# Nanobody variants against Chitinophaga ClpS

Target, the ATP-dependent Clp protease adaptor protein ClpS: MDKMYNVHISGYREGKLPFVSLVKLLLKYKNMSLEDARATVDKVWARKPIAVEFTDLNTATEFSKSADEAGLNCIVNEQP

Starting nanobody: EVQLVESGGGLVQAGGSLRLSCVASGIISSDDAFAWYRQPPGNERDWVATIFLTLTRYADSVKGRFTVSRDNAKNTLYLQMNSLEPEDTATYYCWDEDLEIWGQGTLVTVSS

The two are predicted to dock like this:
């Protein structure tokens, strides 16, 4: 069984508006359509936590680092 | 070397409409994200709207009344403002998020 990793995004920091940054990250890392990326980001904007799945820890870490730099609150963990 | 120049501001009665323009002088990527902000007299700059590709988002205070759009052939960003209210009075700025540059602003005054 391949291991899976989640980047949990629970919100964004005060004074930041990371909507476009997160859309761009989802397009780059997850092969999403623009509409699916928007729908995902709308959940974070509505204060609904999301999880973005990866099969590779290094990729999850790169995504998480970029999201954090854009002002998103995120944590990487391994799925049970 | 890229400059953003807003225009279209002015004095308008409550309930009226204005269309603001923001023209970029220089080379702008079609993938740049743009936003409109406004600064009411004596207050901080507040986010109004954002456009990235075909995606748009609006502040709750303007949703349903304002529409942001972009004409890439003209390097121009627009803000259509309908059903204007006195609290919409502000200097409006366009912002290129990727280049981190502001325009000079255009004043909108909404009288009651």
């Amino acid at each position: 069984m391949d291991k899976m990793y989640n980047v949990h995004i629970s919100g964004y920091r005060e004074g930041k508006l990371p909507f476009v940054s997160l859309v761009k990250l989802l397009l780059k890392y997850k092969n999403m359509s623009l509409e699916d990326a928007r729908a995902t980001v709308d959940k974070v904007w509505a204060r609904k936590p999301i999880a973005v799945e990866f099969t590779d820890l290094n990729t999850a870490t790169e995504f998480s680092k970029s999201a954090d730099e854009a002002g998103l609150n995120c944590i990487v963990n391994e799925q049970p | 070397e890229v400059q953003l120049v807003e225009s279209g501001g002015g004095l308008v009665q409550a309930g009226g409409s204005l269309r603001l323009s923001c023209v970029a002088s220089g080379i702008i990527s079609s993938d740049d994200a743009f936003a409109w902000y406004r600064q009411p007299p004596g207050n901080e700059r507040d986010w109004v709207a954002t456009i990235f590709l075909t995606l748009t988002r609006y502040a709750d205070s303007v949703k349903g009344r304002f529409t942001v759009s972009r004409d890439n052939a003209k390097n121009t960003l627009y803000l259509q403002m309908n059903s204007l209210e006195p609290e919409d009075t502000a200097t409006y700025y366009c912002w290129d998020e990727d280049l981190e540059i502001w325009g000079q602003g255009t004043l909108v005054t909404v009288s009651s």

The site is mostly helical, comprising target F19, V20, S21, V23, K24, L27, L34, R38, V41, D42 and W45, with G15, K16, L17 and R47 in loops. Numbering is sequential along each chain, without an antibody scheme. All structures and binding effects here are computed, and none is measured.

The starting nanobody is the first working design. Its CDR2 residues F52, L53, L55 and R57 face the helices, framework W47 lies against target L17 and W45, CDR1 A33 touches target V20, and CDR3 D98 pairs with target K24. All mutations are in the binder, and each variant is built on and compared with the current working design.

## Variant 1

L53V + T54S + R57S ranks far worse, and the complex cannot be modelled reliably. In the starting design, binder L53 rests against target L34, which T54 only grazes, while R57 lies along target F19 and W45 and forms a salt bridge with D42. All the replacements are smaller, so lost surface is a plausible cause. The starting design stays.

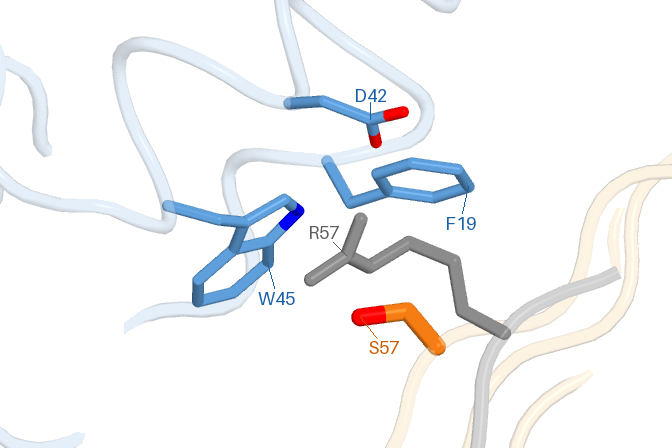
R57S near target F19, D42 and W45, with the old side chain gray, the new one orange and target residues blue. Dashes in these pictures mark polar contacts in a single prediction; some don't hold up in repeat predictions, and the text doesn't count them.

## Variant 2

With D31G + A33H + T50V, predicted binding is greatly reduced and no dependable pose emerges. Binder D31 originally brushes target K24, A33 sits against target V20, and T50 just reaches that same valine. Histidine may crowd a space that suits alanine, though its effect cannot be separated from the others. The variant is dropped.

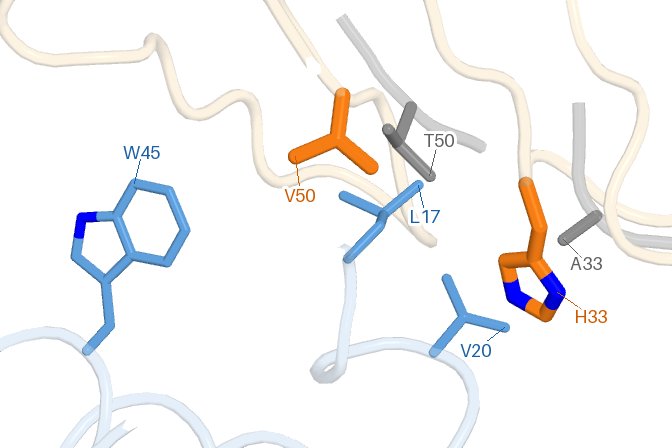
T50V and A33H with target L17, V20 and W45.

## Variant 3

F34L + R57L improves predicted binding. Binder position 34 has no lasting target contact with either side chain. L57 keeps target W45 but gives up the arginine's contact with F19 and its salt bridge to D42, so that charge pair appears dispensable. Elsewhere, binder T50 settles against target V20 as A33 withdraws, and F52 reaches target L27. This closer nonpolar fit may explain the gain. Both mutations enter the working design.

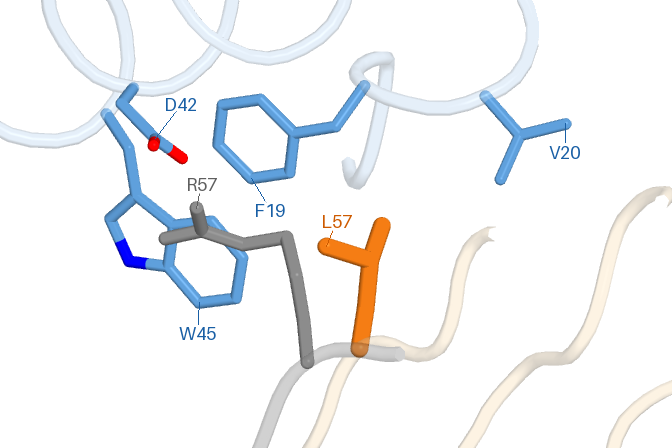
R57L beside target F19, V20, D42 and W45.

## Variant 4

The predicted effect of F52Y + L57F is strongly positive. Where leucine meets only target W45, binder F57 spans F19, V20, R38 and W45. Y52 retains target V20, V23 and K24 but loses L27, and binder T50 eases away from V20. A broad ring filling the space among the target's aromatic residues is the likeliest explanation, although neither mutation is tested alone. Both are carried forward.

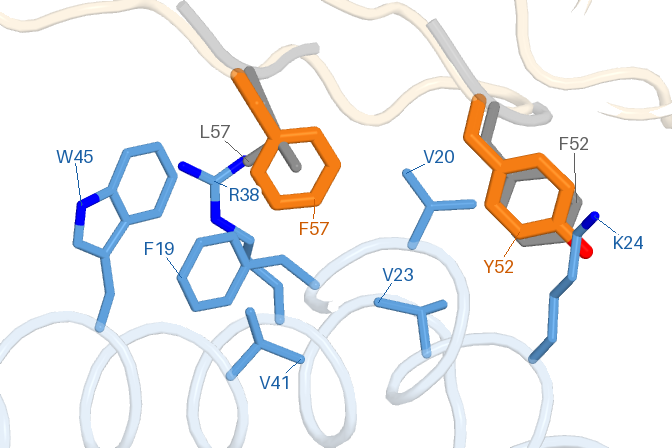
L57F and F52Y among target F19, V20, V23, K24, R38, V41 and W45.

## Variant 5

Y52M + D98Y ranks much worse. Binder M52 touches target V20, V23 and K24 just as tyrosine does, but Y98 loses the aspartate's salt bridge to K24 and finds no stable replacement. The missing charge pair is the visible difference, though a flexible methionine may also cover the helix less well than a ring. Neither mutation is kept.

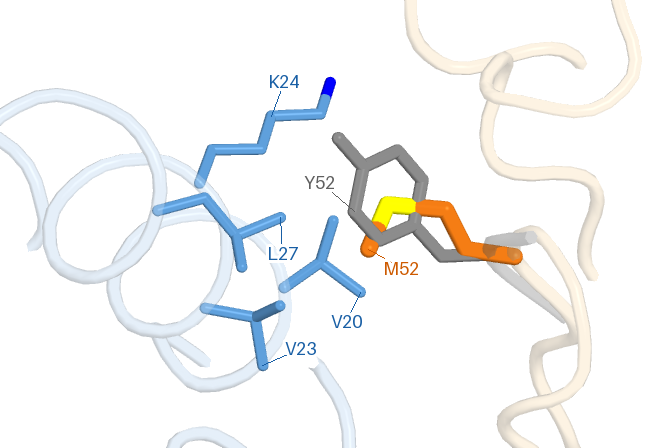
Y52M with target V20, V23, K24 and L27.

## Variant 6

L53I + Y58M leaves predicted binding essentially unchanged. Binder I53 takes over leucine's contact with target L34, and M58 skims target W45 as lightly as tyrosine does. Both swaps preserve nonpolar bulk, which seems sufficient at these positions in this pose. The working design stays as it is.

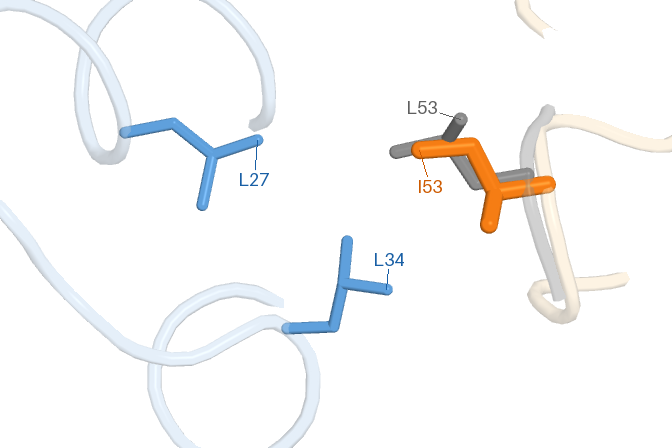
L53I next to target L27 and L34.

## Variant 7

Predicted binding falls sharply with T56Y + F57N + D98E. Binder N57 touches and hydrogen-bonds to target W45 but abandons the ring's contacts with F19, V20 and R38. Position 56 loses its backbone hydrogen bond to target R38, while E98 preserves the K24 salt bridge. Binder Y37 gains target L17, but the new contacts apparently cannot replace the nonpolar coverage at 57. The variant is set aside.

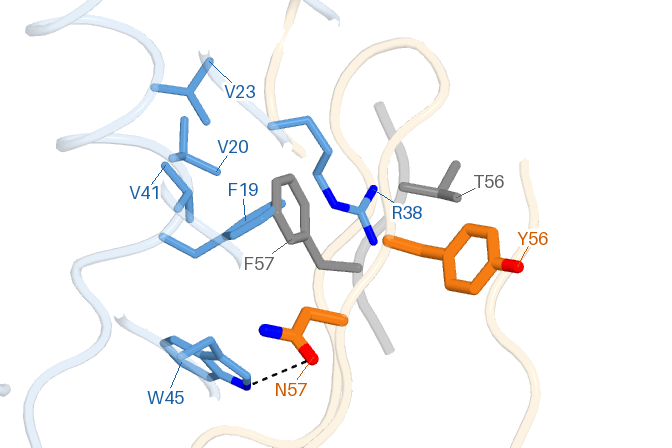
F57N and T56Y with target F19, V20, V23, R38, V41 and W45.

## Variant 8

T50W + Y52E has a large negative predicted effect and yields no credible bound arrangement. Binder T50 has only slight contact with target V20, but tryptophan may be too large for the gap. Glutamate replaces the Y52 ring over target V20, V23 and K24; despite the nearby lysine, burying a charge against valines is probably costly. The working design is retained.

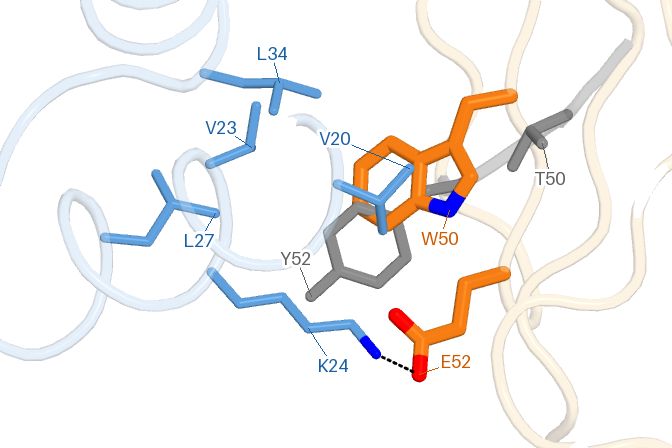
Y52E and T50W with target V20, V23, K24, L27 and L34.

## Variant 9

A33G + Y52V ranks worse. Binder V52 holds target V20 and V23 but no longer reaches K24. G33 grazes V20, as alanine does, and now K24 too. The surroundings shift: binder D31 makes a backbone hydrogen bond to target K24, E97 meets V20, and F57 trades V20 for V41. These gains apparently fail to offset the smaller side chains, and neither mutation is adopted.

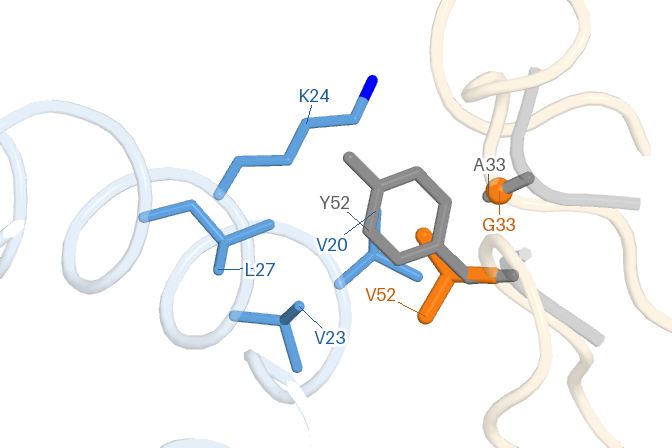
Y52V and A33G near target V20, V23, K24 and L27.

## Variant 10

For L53V + L55M, predicted binding is reduced. Binder V53 hardly reaches target L34, whereas M55 keeps leucine's contacts with target V23, L34 and R38. Since isoleucine maintains the L34 contact in variant 6, valine may simply be too short, though a cost from methionine is not excluded. Both leucines stay.

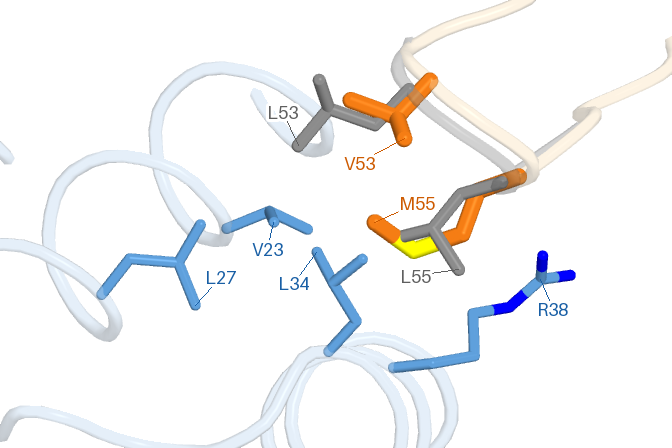
L55M and L53V with target V23, L27, L34 and R38.

## Variant 11

T50L + Y52A + F57Q ranks far worse, with no trustworthy placement of the binder. It removes both the Y52 ring from target V20, V23 and K24 and the F57 ring from target F19, V20, R38 and W45. That loss could account for the result, so little can be concluded about leucine at binder position 50, beside V20. Nothing is carried forward.

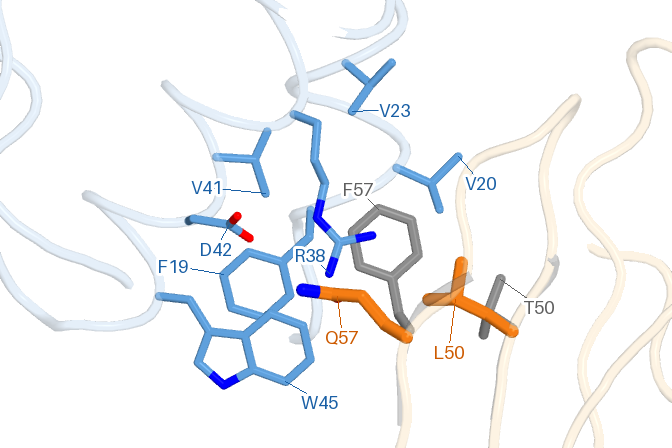
F57Q and T50L, overlaid on the earlier design's pose, with target F19, V20, V23, R38, V41, D42 and W45.

## Variant 12

The predicted effect of L55I + T56Y is negative. Binder I55 still meets target V23 and L34 but loses R38, perhaps because branching close to the backbone changes its reach. Y56 keeps the backbone hydrogen bond to R38 this time, and binder F57 adds target V41. Either mutation could carry the cost, and both are discarded.

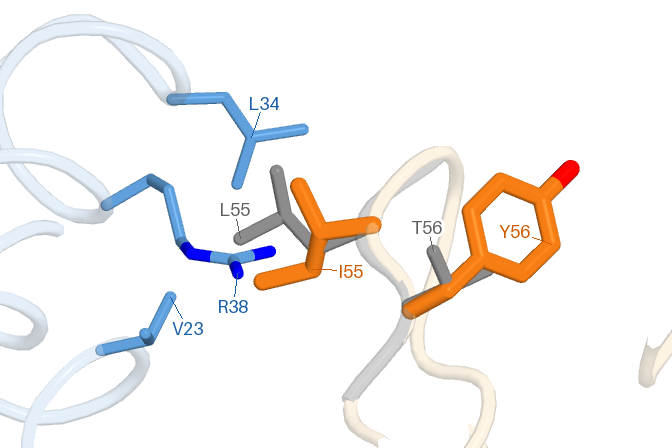
L55I and T56Y beside target V23, L34 and R38.

## Variant 13

T50I + L53F + F57Y ranks better. Binder I50 lies against target L17 and V20, where threonine only brushes V20, and F53 keeps the L34 contact. Y57 holds target F19 and W45, exchanges V20 and R38 for V41 and D42, and hydrogen-bonds to D42. Tyrosine thus offers a ring for the aromatic patch and a polar group for the neighbouring acid.

Nearby, binder Y37 gains target L17, W47 hydrogen-bonds to the K16 backbone, and the Y58 backbone bonds to W45. Binder W47 leaves target W45, and T56 loses its bond to R38. The benefit may come from this whole rearrangement, and the variant becomes the working design.

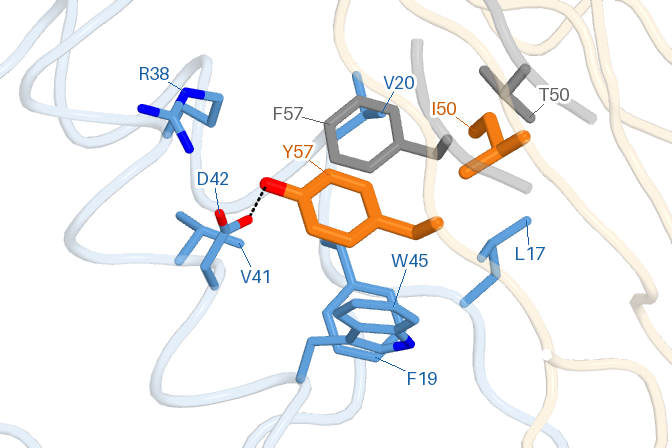
F57Y and T50I among target L17, F19, V20, R38, V41, D42 and W45.

## Variant 14

A33M + Y52E reduces predicted binding severely and leaves the pose unresolved. Binder A33 and Y52 both sit against target V20, with Y52 extending to V23 and K24. As in variant 8, glutamate would bring charge onto a largely nonpolar surface, and as in variant 2, a larger residue at 33 may crowd it. The working design stands.

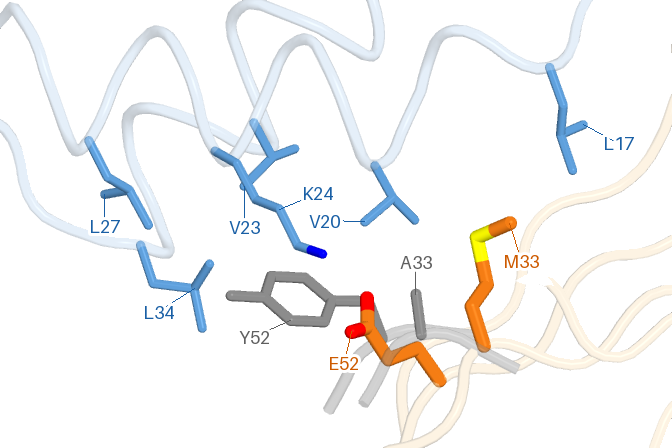
Y52E and A33M with target L17, V20, V23, K24, L27 and L34.

## Variant 15

I50F + F53I + Y57F ranks worse. Binder F50 keeps target V20 but loses L17, while I53 still meets L34. F57 lacks the hydroxyl that bonds to target D42 and shifts from V41 and D42 back to V20 and R38. Binder W47 regains target W45 and T56 its bond to R38, while the A33–V20, Y37–L17 and W47–K16 binder–target contacts disappear. Much of the variant 13 rearrangement is undone, which probably explains the decline. The mutations are not kept.

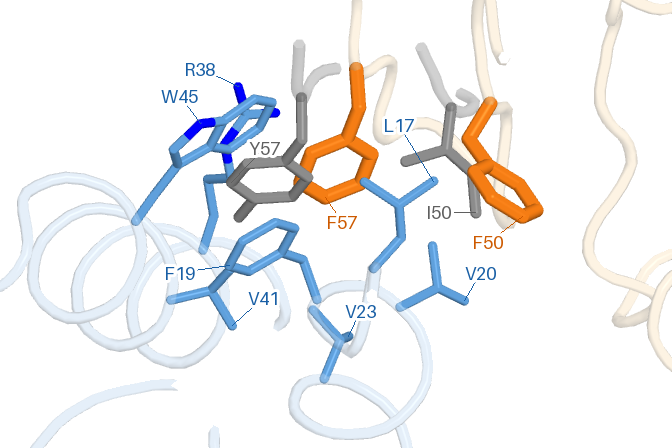
Y57F and I50F with target L17, F19, V20, V23, R38, V41 and W45.

## Variant 16

With Y57K + Y58G, the predicted effect is strongly negative. Binder K57 touches target F19 and W45 and forms a salt bridge with D42, but loses V41. G58 gives up both tyrosine's packing and its backbone bond with target W45. Binder W47 returns to W45 at the expense of target K16 and F19, and D60 loses its salt bridge to target R47. The new charge pair seems a poor substitute for the rings, and the variant is dropped.

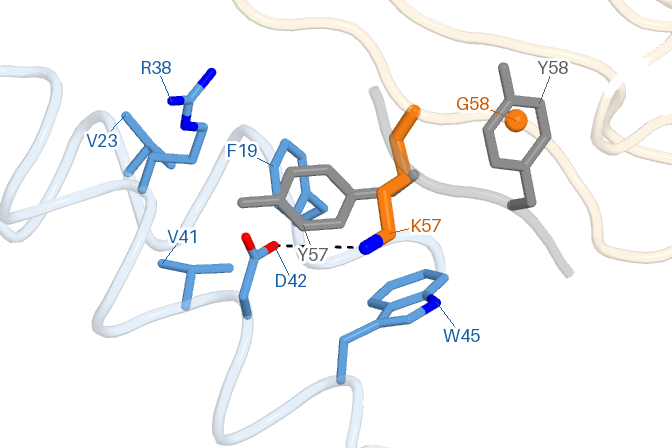
Y57K and Y58G near target F19, V23, R38, V41, D42 and W45.

## The final design and what the target favors

Variant 13 is the best overall. It differs from the start by F34L + T50I + F52Y + L53F + R57Y, ranks far better, and has a confidently modelled interface.

Final sequence: EVQLVESGGGLVQAGGSLRLSCVASGIISSDDALAWYRQPPGNERDWVAIIYFTLTYYADSVKGRFTVSRDNAKNTLYLQMNSLEPEDTATYYCWDEDLEIWGQGTLVTVSS

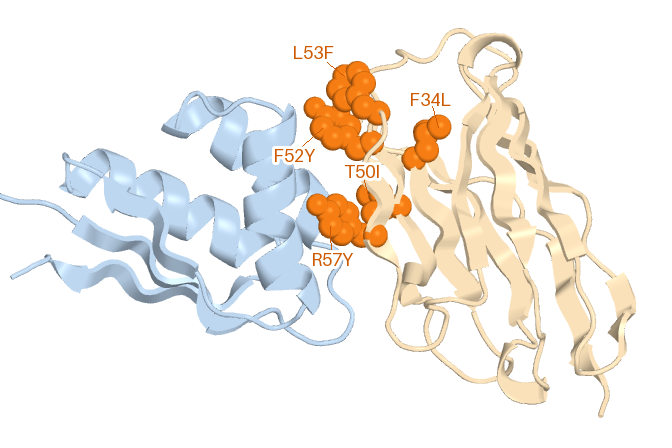
The whole final complex, with the target pale blue, the binder pale orange and side chains that differ from the start as orange spheres.

The predictions favor a largely nonpolar CDR2 with aromatic residues at binder positions 52 and 57. Y52 covers target V20, V23 and K24, while Y57 fits against F19, V41 and W45 and hydrogen-bonds to D42. Isoleucine suits binder position 50, between target L17 and V20. Position 53 favors a hydrophobe larger than valine against target L34, and leucine at 55 spans target V23, L34 and R38.

Around this core, the favored design keeps a small A33 against target V20, Y58 against W45, and salt bridges from binder D98 to target K24 and from D60 to R47. The framework also participates, with Y37 and W47 at the target's L17 loop and K63 against W45.

The predictions argue against small or charged residues at binder position 52, short polar residues or lysine at 57, rings at 50, bulky residues at 33, and removing the acid at 98. Every variant combines mutations, so these preferences are inferred from patterns across the designs.